# Shaping a nanobody against a BspA family surface protein

The surface covered by the nanobody was a stretch of loops, mixing hydrophobic and charged side chains, near the C-terminal end of the target. That target was a BspA family leucine-rich repeat surface protein from Mycoplasma capricolum, possibly just one domain of it.

Target sequence: MTIVQKNTKKVPKHLPLKINSLDETFKGLKSEKIENLEKWDTKNIKFLTKTFVDTDNFNQSINSWDVSNVIDMTKAFAGAKKFNIKFKFLRYIKG

Starting nanobody: QVQLQESGGGLVMTGGSLRLSCAVSGRPFNAFNYAWFRQAPGKEREFVSGMNVAADSTYSADSVKDRFTISRDKTKNTVYLQMNSLKPEDTAVYYCAASNTFTIGPITNPKDYTYWGQGTQVTVSS

Predicted complex (target, then binder):
Amino acid sequence: MTIVQKNTKKVPKHLPLKINSLDETFKGLKSEKIENLEKWDTKNIKFLTKTFVDTDNFNQSINSWDVSNVIDMTKAFAGAKKFNIKFKFLRYIKG
Amino acid sequence: QVQLQESGGGLVMTGGSLRLSCAVSGRPFNAFNYAWFRQAPGKEREFVSGMNVAADSTYSADSVKDRFTISRDKTKNTVYLQMNSLKPEDTAVYYCAASNTFTIGPITNPKDYTYWGQGTQVTVSS
């Protein structure tokens, strides 16, 4: 998925099923929240590398995201200056 | 399905050094946060050092922060604890743990860690 504009405040509520990576998608984002972001079906996402790296104000819960197929979230929030929401993603756990 | 296997424990003299290893298998290595905990006989399990993969940060308990360093090798799917300037009070069973809890701040509560290794004994003699 391409990197969004830094002042983005709204995304389409539907994430295309072919998308399996949000690498750097919200890098350097200046917005505090993005409308519809929490509604995305993330089941097919494998990569969250640097997704919110170096964001200025982003502080939105994404606990709704299914990250069970994510294999790499390195630096997803590195340098996220105002991110302080503590949350636990739902993880698929096999025995 | 995630398996954590510690190694590298043993007997060491006061002032010595030791490196613990935690081999991670069964799930993608870069999808978890990792920490080391320790438990001495008759005491509760306590936080030692941790890493937050999403925040790209590491942190340690005050009692060890100038002596112990957590690190990882992504090519070997292994987490390390480098322990320097060891003291008798560092004697404990050391546990590797993994969690998918995310915040920028430290994750130091054992309840936030889902997967645990079996532990490796570290004994520091005078």

Numbering runs sequentially along each chain and follows no antibody scheme. Nothing was measured in a lab: every structure was modelled, and every effect was judged from the computed interface.

At the start, the nanobody's CDR1 lay against target Ile71 to Met73, and CDR2 ran along Thr74 to Ala78, largely through backbone hydrogen bonds. CDR3 reached target Met73, Phe83 and Phe89. Each mutant was made from the running best and compared with it.

## 1. A31V

A31V, in CDR1, was favored by the calculation and became the running best. The alanine had touched only target Ile71, whereas valine also reached Val70 and Ile93. A branched side chain probably filled this nonpolar patch better than a lone methyl group.

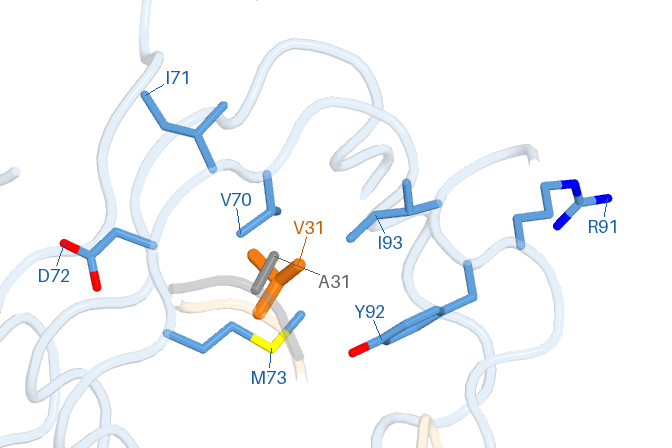
A31V beside target Val70, Ile71 and Ile93, with the old side chain gray, the new one orange and target residues blue. Here and below, any dashes link polar atoms that lie close in one sampled model; the description keeps to bonds found in a majority of the models.

## 2. D56V

With D56V, in CDR2, predicted binding was essentially unchanged, and the substitution was left behind. Valine rested on target Lys75 just as aspartate had, which suggests that the negative charge had contributed little.

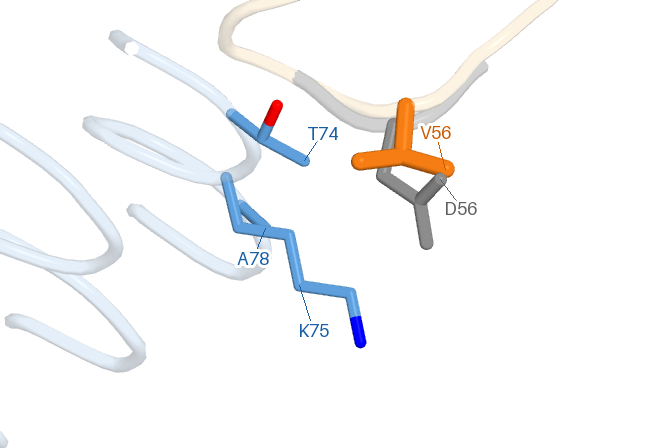
D56V with target Thr74, Lys75 and Ala78.

## 3. D56Y

D56Y improved the modelled interface and joined A31V in the running best. Tyrosine kept the contact with target Lys75 and extended to Thr74, while binder Ala54 settled against target Phe77. A broad ring can lie along the carbon chain of a lysine, and it may have covered surface that the shorter side chains left bare.

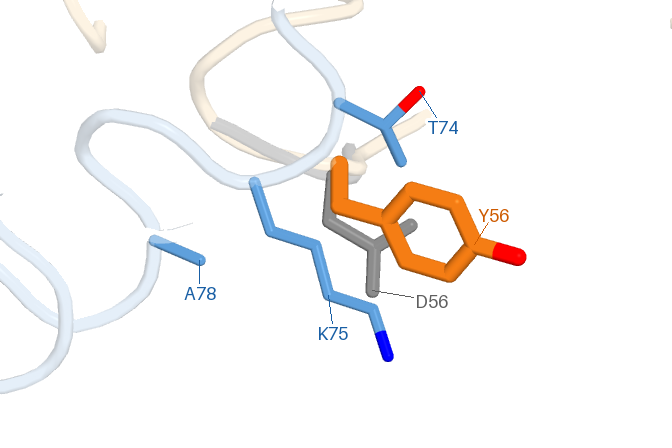
D56Y with target Thr74, Lys75 and Ala78.

## 4. F102A

F102A, in CDR3, was predicted to impair binding and was dropped. In the running best, the phenylalanine nestled among target Met73, Phe87 and Phe89, and its backbone hydrogen-bonded to that of Phe87. Alanine kept only Phe89, and the flanking binder threonines lost target Lys86. The ring seems to have both filled a hydrophobic cluster and held the loop in place.

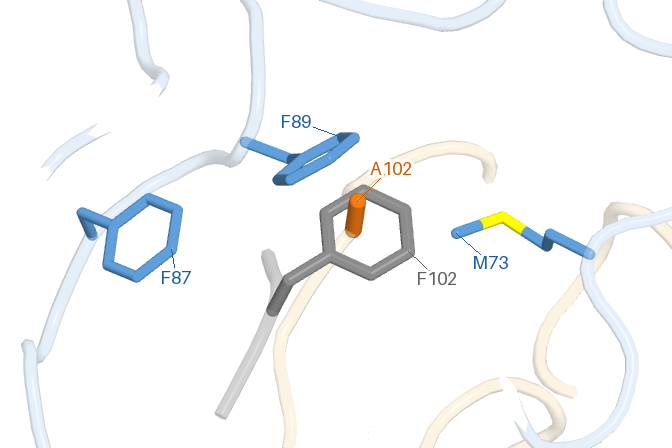
F102A with target Met73, Phe87 and Phe89.

## 5. F32I/V53M

The modelled interface deteriorated sharply with F32I/V53M, so neither substitution was kept. In CDR1, residue 32 traded target Tyr92 for Met73. In CDR2, residue 53 kept its backbone bond to target Lys75 but no longer leaned on Thr74. The whole pose shifted, and binder Asn30 lost its backbone bond to target Met73. The damage could not be assigned to either change alone.

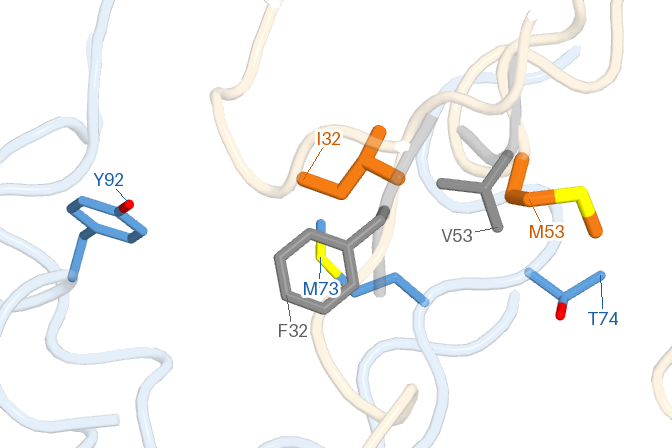
F32I/V53M with target Met73, Thr74 and Tyr92.

## 6. T101Y/Y115L

The calculation disfavored T101Y/Y115L, both in CDR3, and the running best stood. Tyrosine at 101 met the same target residues as threonine had, Lys86 and Lys88, so its bulk brought no new partner. Leucine at 115 gave up the packing and hydrogen bond that tyrosine had made with target Gly95. Binder Asn100 also lost its packing against target Tyr92.

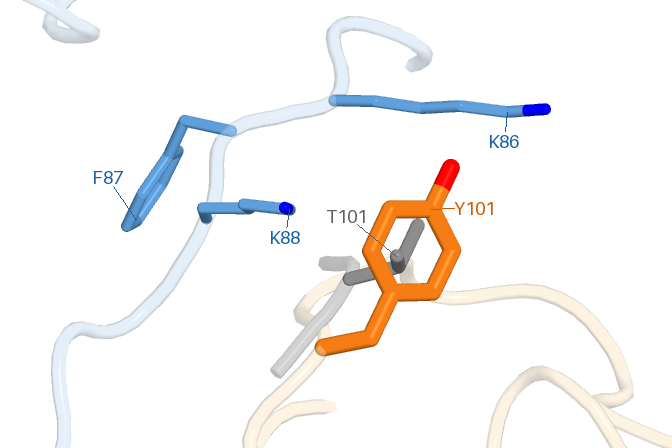
T101Y with target Lys86, Phe87 and Lys88.

## 7. I104F

I104F, in CDR3, was predicted to destabilize the complex severely and was discarded. Like the isoleucine, the new ring touched target Phe77 and Phe83. Nearby, however, binder Phe102 lost its backbone bond to target Phe87, and binder Thr101 came off Lys86. The larger, rigid side chain probably fitted only by displacing the loop.

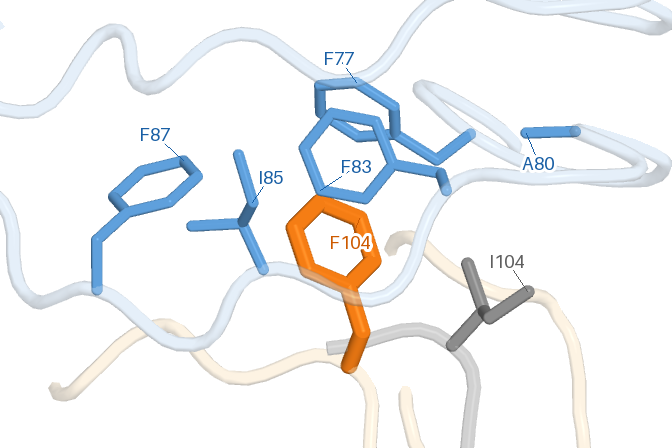
I104F with target Phe77, Phe83, Ile85 and Phe87.

## 8. Y115I

Y115I made no appreciable difference to the calculation and was not carried forward. The hydrogen bond and packing with target Gly95, at the very end of the chain shown, disappeared and seemed dispensable. This cast suspicion on T101Y in mutant 6, although that substitution was never tried alone.

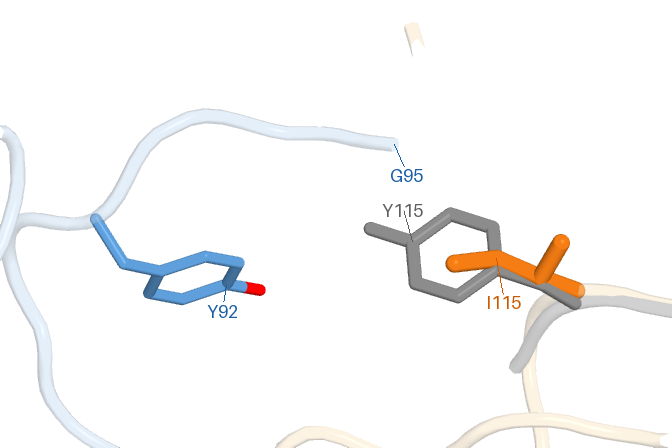
Y115I with target Tyr92 and Gly95.

## 9. N100K

Predicted binding was impaired by N100K, in CDR3, and it was set aside. Asparagine had hydrogen-bonded to target Tyr92 and lain against it, whereas lysine bonded to the backbone of target Val67. Binder Phe102 again lost its backbone bond to target Phe87. A charged side chain may have been a poor match for these largely nonpolar surroundings.

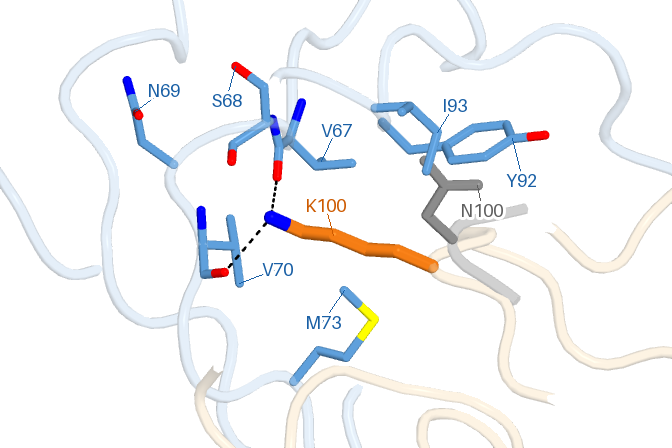
N100K with target Val67, Met73 and Tyr92, the old binder laid onto the new pose.

## 10. N30V

N30V, in CDR1, was strongly disfavored by the calculation and went no further. Asparagine had sat against target Asp72, with a backbone bond to Met73. Valine lost both and packed against target Val70 and Met73, while binder Pro28 and Val31 came away from Ile71. A new salt bridge from binder Lys74 to target Asp72 did not compensate. The hydrophobic side chain apparently pulled CDR1 out of register.

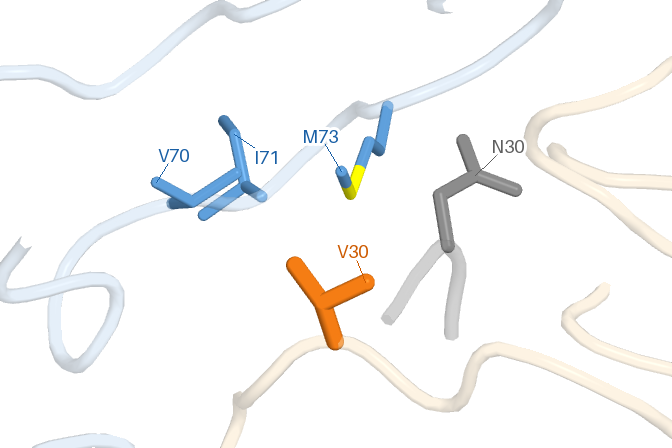
N30V with target Val70, Ile71 and Met73, the old binder laid onto the new pose.

## 11. A55V

With A55V, in CDR2, the modelled interface deteriorated, and alanine was retained. Both side chains only grazed target Phe77 and Ala78, and binder Val31 even gained a hydrogen bond to target Tyr92. The contacts did not explain this result.

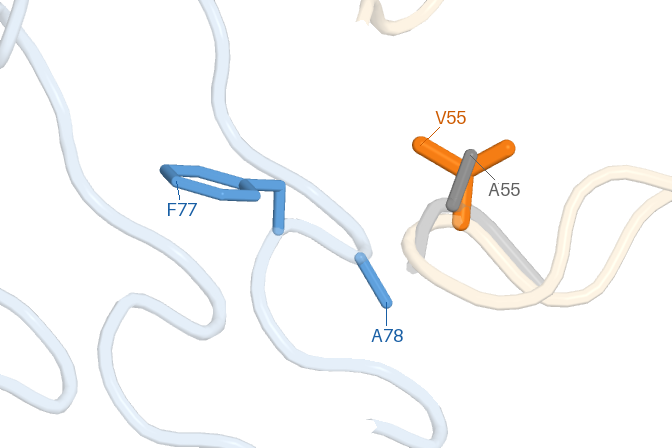
A55V with target Phe77 and Ala78.

## 12. Y56E

Y56E was predicted to destabilize the complex, so tyrosine stayed. Glutamate touched target Lys75 but lost Thr74, and no salt bridge appeared. Along with the aspartate and valine versions, this suggested that covering surface mattered more here than offering the lysine an opposite charge.

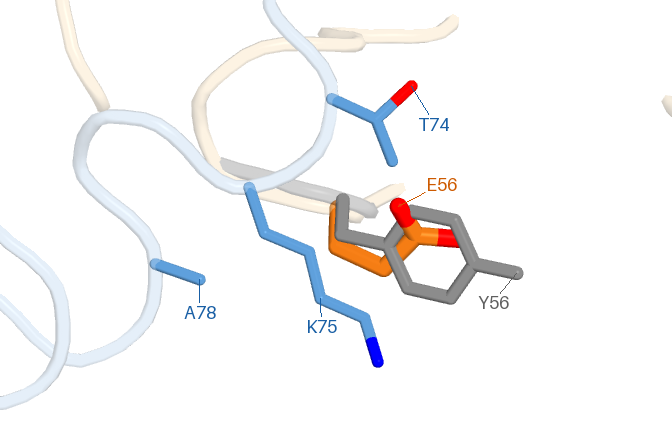
Y56E with target Thr74, Lys75 and Ala78.

## 13. A54I/N100F

A54I/N100F was predicted to improve binding greatly, and both substitutions entered the running best. In CDR2, isoleucine preserved the backbone bonds to target Ala76, Phe77 and Ala78, and added packing on Ala76 to that on Phe77. In CDR3, phenylalanine gave up the hydrogen bond to target Tyr92 but lay against Val67, Met73, Phe89 and Tyr92. Both plausibly buried more hydrophobic surface, though their shares of the gain could not be separated.

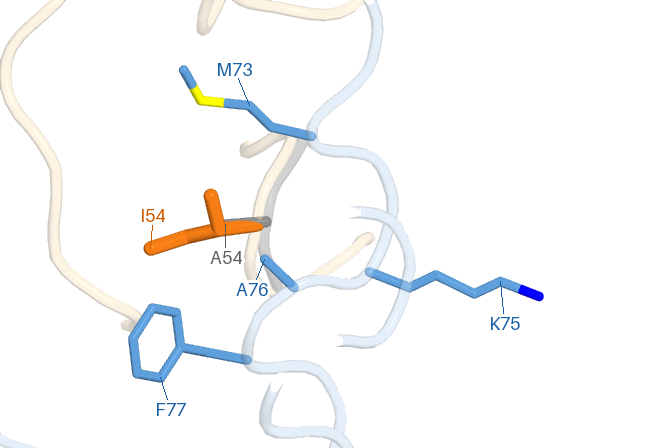
A54I with target Lys75, Ala76 and Phe77.

## 14. V31T

V31T left the modelled interface about level and was not adopted. Threonine, nearly the same shape as valine, touched the same target residues, by then Val70, Ile71 and Met73. Size and branching thus seemed to count for more here than a purely nonpolar side chain.

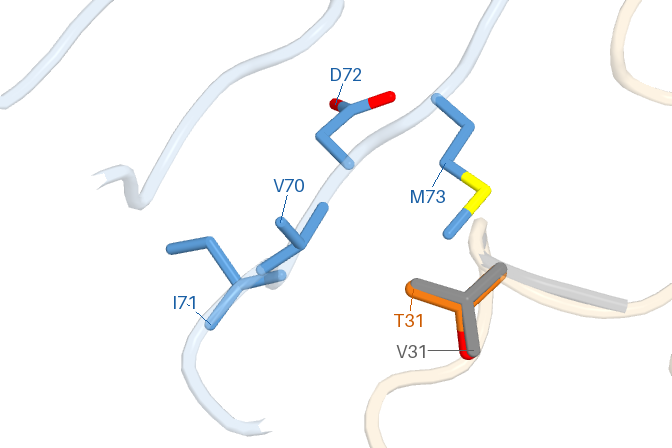
V31T with target Val70, Ile71 and Met73.

## 15. N30S/Y115H

The calculation was indifferent to N30S/Y115H, and the running best stayed as it was. Serine preserved the contact with target Asp72 and the backbone bond to Met73, so a small polar residue appeared to serve where valine had not. Neither tyrosine nor histidine at 115 held a lasting contact with the target. Binder Arg27 lost its hydrogen bond to the backbone of target Tyr92, at no evident cost.

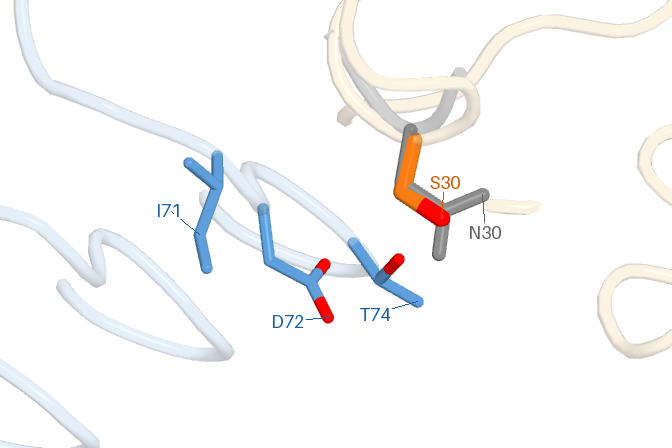
N30S with target Ile71, Asp72 and Thr74.

## 16. Y56M/F100L

Y56M/F100L was predicted to impair binding and was not kept. Methionine still covered target Thr74 and Lys75, but leucine held only Tyr92, losing Val67, Met73 and Phe89. Binder Arg27 again lost its bond to target Tyr92. The contacts pointed toward position 100 as the main cause, but neither substitution was isolated.

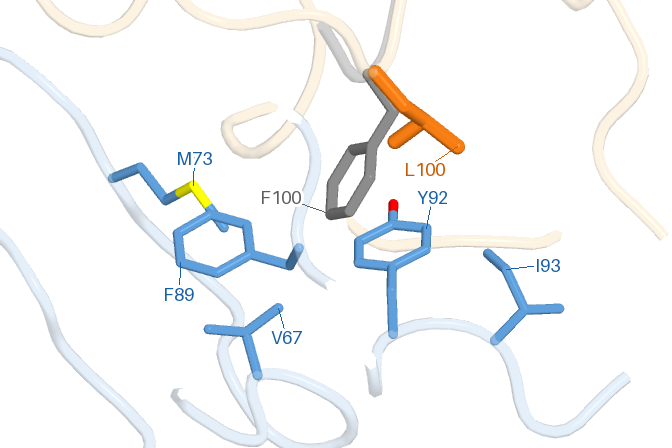
F100L with target Val67, Met73, Phe89 and Tyr92.

## What this target wants from a binder

The overall best was mutant 13, carrying A31V/A54I/D56Y/N100F. Its interface was modelled with confidence, and the calculation favored it far above the start.

Final nanobody: QVQLQESGGGLVMTGGSLRLSCAVSGRPFNVFNYAWFRQAPGKEREFVSGMNVIAYSTYSADSVKDRFTISRDKTKNTVYLQMNSLKPEDTAVYYCAASFTFTIGPITNPKDYTYWGQGTQVTVSS

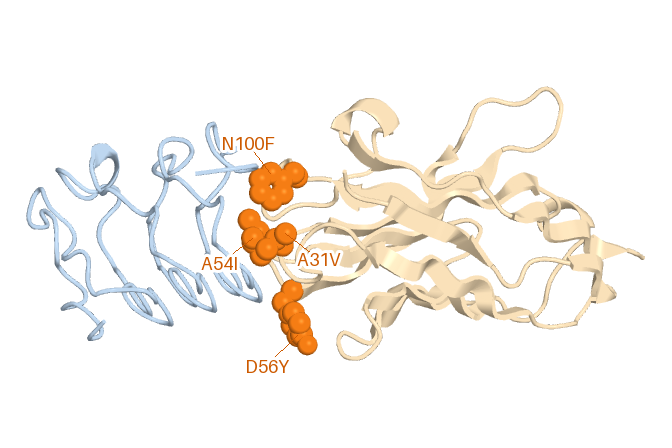
The whole final complex, target pale blue and binder pale orange, with side chains that differ from the start as orange spheres.

The predictions favored a hydrophobic CDR3: phenylalanines at 100 and 102 against the target cluster of Val67, Met73, Phe87, Phe89 and Tyr92, and isoleucine at 104 against Phe77 and Phe83. In CDR2, they favored backbone pairing with target Lys75 to Ala78, with isoleucine at 54 and tyrosine at 56. The evidence for binder Ile54 and Phe100 came from paired substitutions. In CDR1, they favored a small branched residue at 31 over target Val70 and Ile71, and a small polar one at 30 beside Asp72. Position 115 appeared tolerant.

The calculation disfavored extra bulk at 55 and 104, removal of the ring at 102, lysine at 100, glutamate in place of tyrosine at 56, and valine at 30, as well as the pairs F32I/V53M, T101Y/Y115L and Y56M/F100L. Overall, it favored side chains that covered more of the target while leaving the backbone bonds to target Met73, Lys75 to Ala78 and Phe87 intact.